A binder at this site on the carboxypeptidase regulatory-like domain-containing protein from Meiothermus faces a mixed chemical surface. The target's strands place aliphatic side chains, a methionine and a tyrosine among charged and polar groups, with a histidine on a nearby helix. The problem is to cover the nonpolar parts without leaving buried polar groups unpaired.

Target sequence: MLSSPPVTRKDGILIMDSRHAIGAPQQHQGLLTVWNRLYKMGSLYLDLSLKRNESGAFLVGQVISAAQKPAAWRVTLHAPGYSRSSPINEYGNFRIQIPGKGGLELELTLENETFWVPGLDV

Starting nanobody (VHH) sequence: QLQLVESGGGLVQAGGSMRLSCAASGSFRGYAMGWHRQAPGKQRELVAAISGGYPSYDDSVKGRFTISRDNTKNTVYLQMNSLKVEDTAVYYCARYVFRGGKILYWGQGTQVTVSS

Backbone model:
Amino acid sequence: MLSSPPVTRKDGILIMDSRHAIGAPQQHQGLLTVWNRLYKMGSLYLDLSLKRNESGAFLVGQVISAAQKPAAWRVTLHAPGYSRSSPINEYGNFRIQIPGKGGLELELTLENETFWVPGLDV
Amino acid sequence: QLQLVESGGGLVQAGGSMRLSCAASGSFRGYAMGWHRQAPGKQRELVAAISGGYPSYDDSVKGRFTISRDNTKNTVYLQMNSLKVEDTAVYYCARYVFRGGKILYWGQGTQVTVSS
Repeated sequence: MLSSPPVTRKDGILIMDSRHAIGAPQQHQGLLTVWNRLYKMGSLYLDLSLKRNESGAFLVGQVISAAQKPAAWRVTLHAPGYSRSSPINEYGNFRIQIPGKGGLELELTLENETFWVPGLDV
Repeated sequence: QLQLVESGGGLVQAGGSMRLSCAASGSFRGYAMGWHRQAPGKQRELVAAISGGYPSYDDSVKGRFTISRDNTKNTVYLQMNSLKVEDTAVYYCARYVFRGGKILYWGQGTQVTVSS
């Protein structure tokens, strides 16, 4: 009963998308925030932003928990023929450069659970 | 300091309906709002959220619950239909804030008890 399968995939639940708010995206020093979203992932939250400039695009995120983070968390960006991982630091932050391809989804590995954020648009 | 005050909870028989309200002490225009619930011995879980005019629901309540908002009254609502015993919980209103480290403002909660 206490033992469970090792890793369970669940999709994050979109709570908020900045594109639902009134107003256009803002540029700051040449960096355009395309969107900012808040997701629920089990007991955790993900604050995720897509930002773009002349050099490319980035996902900038923060995994947010009421409890102190105890273990190494990782994020993996998937695109056709491409995969890139980054650690999530002790403050829950990460940044991943996007390869300029469609079909993006993010995989978050958090202890013994995996959450997915599909349908990322550039 | 923002305050959120829930009301409308109480005792209701299974199959019944109930409407919760959440009044905010300040404007929540432009912010996402939501309802969470906590049953005894369980973690607080998302029930519904609304961003702009776009609601999102946990699968356990889809088709039975409806979240809505009135920006002129700074009030968010949760209409609960076809209530089940499993819906028994304290229901908390939330305003979501991404920046500055505090993600949510919580109300004090309102008890909903569904009897068979």

Each effect reported here, like each structure, came from a computed prediction of the interface rather than a measurement. Residues were numbered sequentially along each chain, not by an antibody scheme. Each step was compared with the parent sequence, meaning the best design up to that point.

The first step, A49->D in the binder's CDR2, came out far behind in the prediction. The alanine had rested against target I15, whereas the aspartate variant could not be placed reliably on the target. A carboxylate is costly to strip of water, and an isoleucine neighbour probably offered nothing in return.

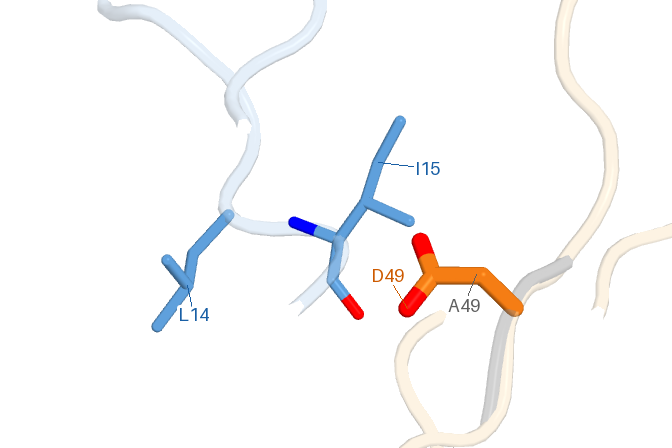
A49->D on the parent's pose near target L14 and I15, with the old side chain gray, the new one orange and target residues blue. Here and below, any dashes link polar atoms that lie close in one sampled model; the description keeps to bonds found in a majority of the models.

With S51->R in CDR2, predicted affinity fell sharply. The serine had touched target M16 and formed hydrogen bonds to target H20 and the backbone of target D17. No dependable pose emerged with arginine, which was probably too long to reproduce those close-range bonds.

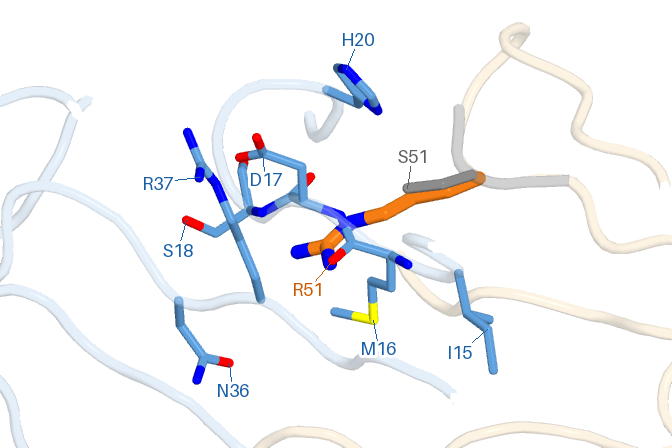
S51->R on the parent's pose, among target residues including M16, D17 and H20.

S51->P came out behind in the prediction, though by a smaller margin. Proline has neither a hydroxyl nor a backbone NH, so it presumably disrupted the bonds to target D17 and H20. Its pose was too uncertain to explain why it cost less than arginine.

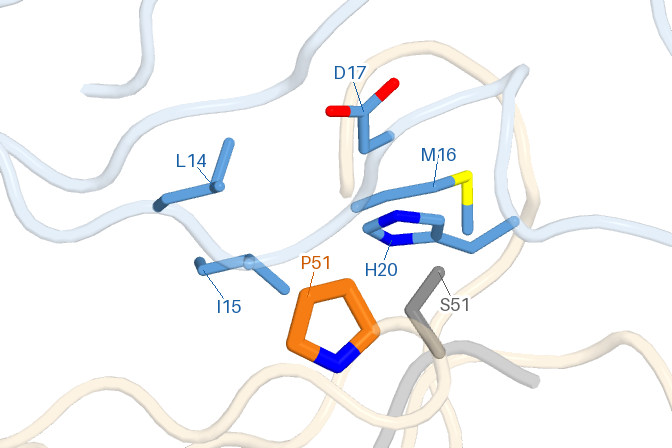
S51->P beside target M16, D17 and H20.

The swap F28->I in CDR1 raised predicted affinity, and this variant became the parent sequence. Neither side chain made a consistent contact with the target, so direct contacts did not explain the gain. An effect on the shape of the loop was one possibility.

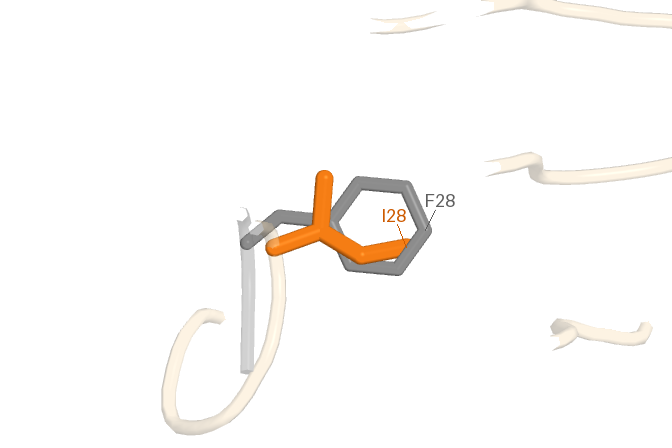
F28->I with the old binder laid onto the new pose and no target residue close enough to draw.

S56->Y in CDR2 put the variant far behind the new parent sequence in the prediction. The serine had formed a hydrogen bond to the backbone of target L14, and with tyrosine the binding mode became uncertain. Tyrosine also has a hydroxyl, but carries it at the far end of a ring, probably well past that backbone partner.

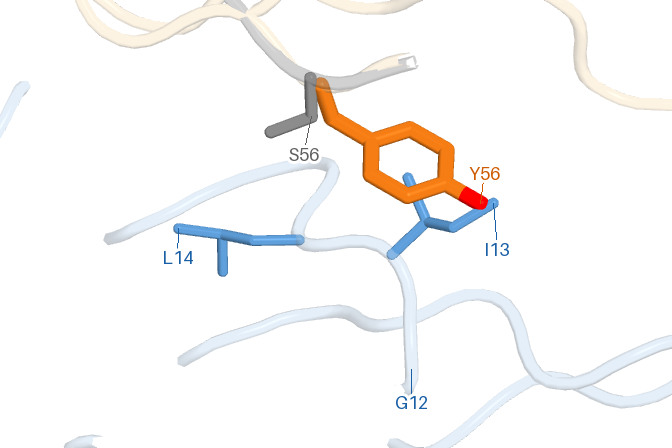
S56->Y on the parent's pose, next to target G12, I13 and L14.

After S51->A, predicted affinity fell steeply. In the current parent sequence, the serine bonded to the backbone of target D17 and lay against target H20, hydrogen-bonding to it through both side chain and backbone. The alanine variant had no reliable pose. Because alanine removes the hydroxyl without adding bulk, the result suggested that the hydroxyl itself mattered.

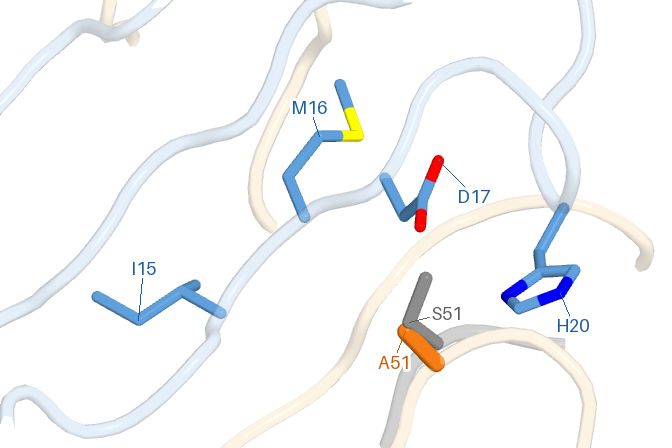
S51->A with target I15, M16, D17 and H20.

In CDR3, Y96->K caused a large fall in predicted affinity. The tyrosine had lain against target I15, while the lysine variant gave no trustworthy complex. The likely cost was the exchange of a broad ring for a flexible, charged chain on a nonpolar patch.

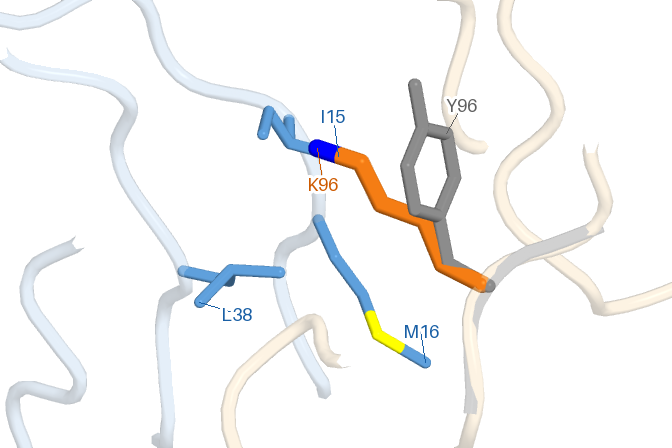
Y96->K on the parent's pose, facing target I15, M16 and L38.

S51->I came out far behind in the prediction and left the binder's placement unresolved. Although target M16 offered a nonpolar neighbour, a branched hydrocarbon presumably could not make up for the hydroxyl's bonding around target D17 and H20, and it may have crowded them too.

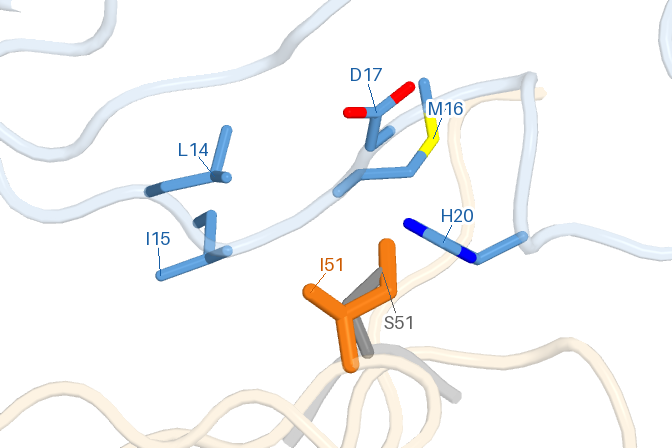
S51->I near target M16, D17 and H20.

With Y54->L in CDR2, predicted affinity fell by a wide margin. The tyrosine had leaned on target H20, and the leucine variant did not settle into a credible position. Leucine is hydrophobic but shorter and not planar, so the loss suggested that the histidine was better matched by an aromatic ring.

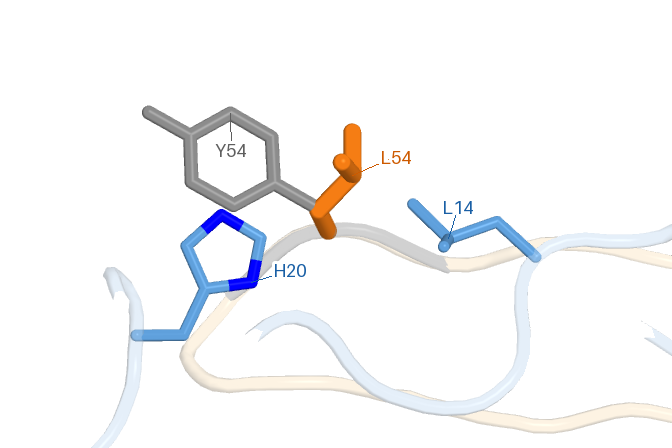
Y54->L on the parent's pose, with target L14 and H20.

The next step, S56->M, ended far behind the parent sequence in the prediction. Methionine has no hydroxyl to take over the serine's bond to the backbone of target L14, and the modelled complex was too doubtful to assign new contacts. As with tyrosine, either the missing bond or the extra bulk could have been responsible.

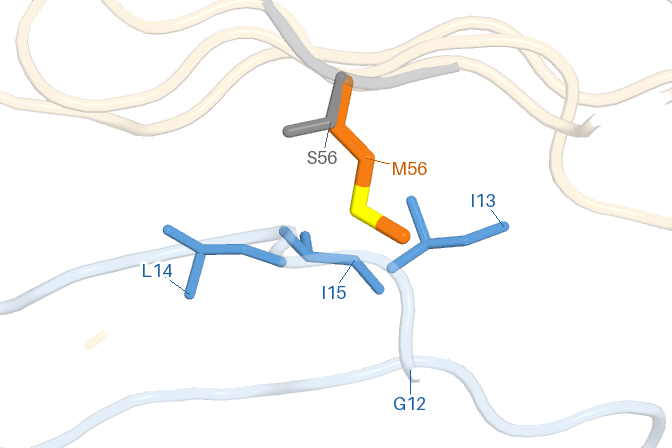
S56->M on the parent's pose, alongside target G12, I13, L14 and I15.

S51->M brought a large fall in predicted affinity, with no well-defined pose. Methionine is unbranched and can adapt its shape more readily than isoleucine, but flexibility apparently did not compensate for the serine's bonds to target D17 and H20. The replacements at this position differed widely in size and charge, and all of them lacked the hydroxyl.

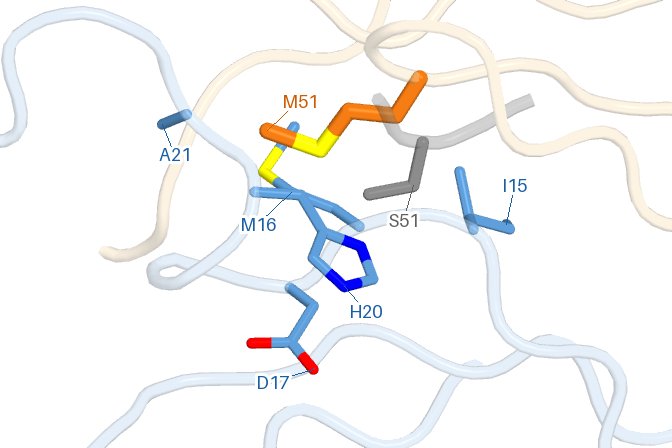
S51->M among target M16, D17, H20 and A21.

R29->K in CDR1 left predicted affinity essentially unchanged, and the parent sequence kept its arginine. Both side chains rested on target I22. Each has a hydrocarbon stem ending in a positive charge, which probably allowed lysine to do the same job.

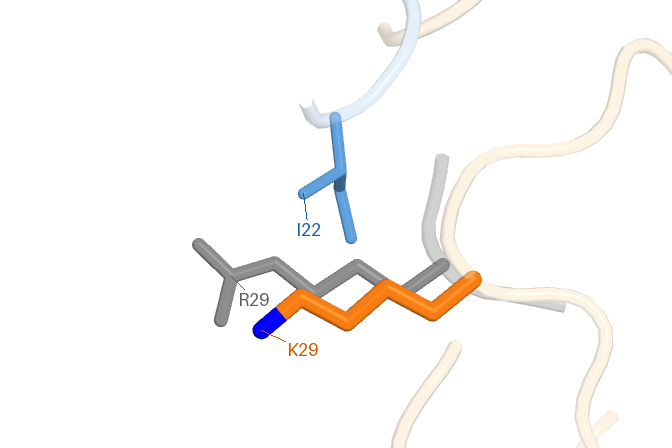
R29->K beside target I22.

F98->V in CDR3 came out ahead in the prediction and was carried forward. In the parent sequence, the phenylalanine had lain against target M16 and N36. The valine only grazed target D47, but binder I103 gained a contact with target I64. Removing the large ring may have let CDR3 sit differently on the strands, so that the benefit arose further along the loop.

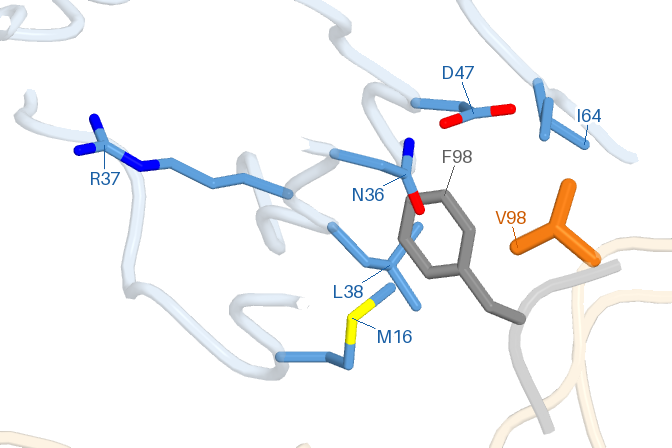
F98->V with target M16, N36, L38, D47 and I64.

With L104->A, also in CDR3, predicted affinity rose, and the swap joined the parent sequence. The leucine had made only marginal contact with target Y45, and the alanine made none that persisted. No new contact accounted for the gain. Trimming a side chain that contributed little to the interface might have eased the fit of the loop.

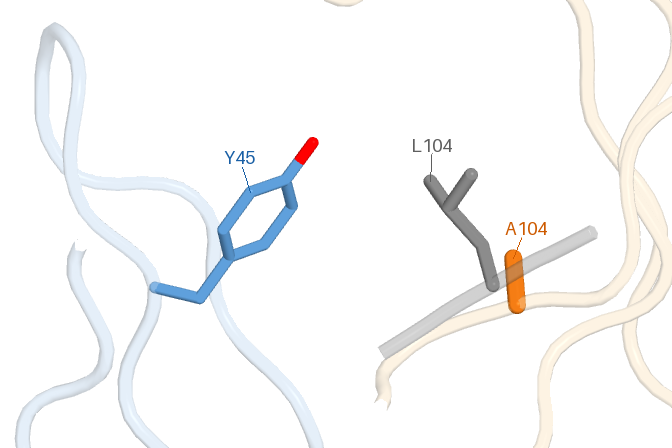
L104->A near target Y45.

G30->V in CDR1 came out about level in the prediction, so the glycine stayed. Glycine had brushed target A21 and I22, while valine brushed only A21. This position appeared to lie at the rim of the interface, where an added side chain had room but little to bury.

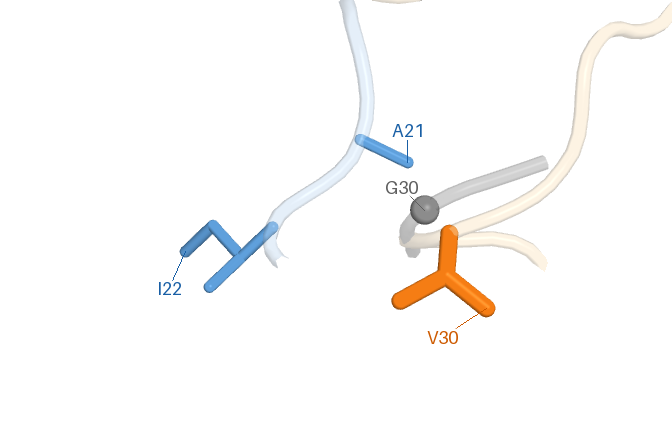
G30->V next to target A21 and I22.

Y96->Q placed the variant far behind in the prediction. By this stage the tyrosine covered both target I15 and L38, and with glutamine no convincing arrangement of the two chains emerged. Glutamine is neutral, so the earlier loss with lysine was probably not a matter of charge alone. Both swaps removed a broad ring from aliphatic neighbours and put a polar tip in its place.

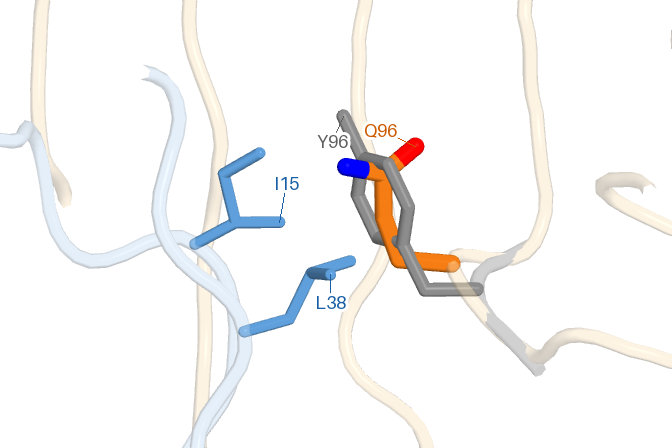
Y96->Q on the parent's pose, facing target I15 and L38.

The best design of the series carried F28->I + F98->V + L104->A. It came out far ahead of the starting sequence in the prediction, and its interface was modelled with confidence.

Final nanobody sequence: QLQLVESGGGLVQAGGSMRLSCAASGSIRGYAMGWHRQAPGKQRELVAAISGGYPSYDDSVKGRFTISRDNTKNTVYLQMNSLKVEDTAVYYCARYVVRGGKIAYWGQGTQVTVSS

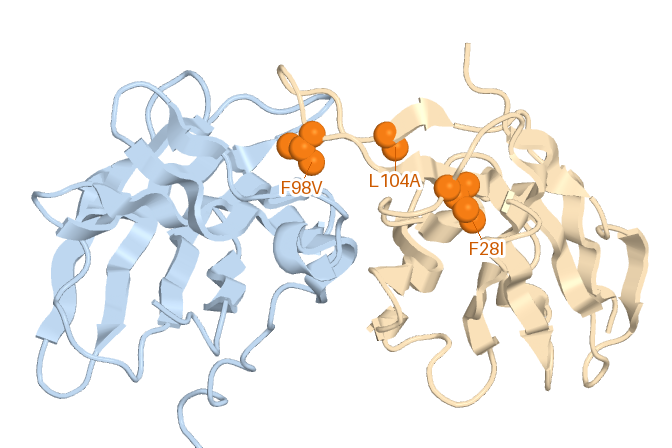
The whole final complex, with the target pale blue, the binder pale orange and the side chains from F28->I + F98->V + L104->A as orange spheres.

Overall, the predictions favored a binder that offered short polar side chains to the target's backbone and nonpolar cover to its strands. In CDR2 they favored serine at 51, bonded to target H20 and the backbone of D17, and serine at 56, bonded to the backbone of target L14. They preferred a tyrosine ring at binder position 54, against target H20, and another at 96, over target I15 and L38, with the small binder A49 also resting on I15. In CDR3 they favored the smaller residues valine at 98 and alanine at 104. In the final model, binder V98 met target L38 and D47, and binder I103 lay across target L38, Y45 and I64.

Other contacts were present but untested: binder A32 on target M16, framework H36 on target Y45, and framework L46 on target I13, I15 and K40. In CDR1, isoleucine was preferred to phenylalanine at 28 for reasons the contacts did not show, while lysine at 29 and valine at 30 were tolerated. The predictions disfavored a carboxylate at binder position 49, every tested replacement of the two serines, leucine in place of the ring at 54, and a flexible polar or charged chain at 96.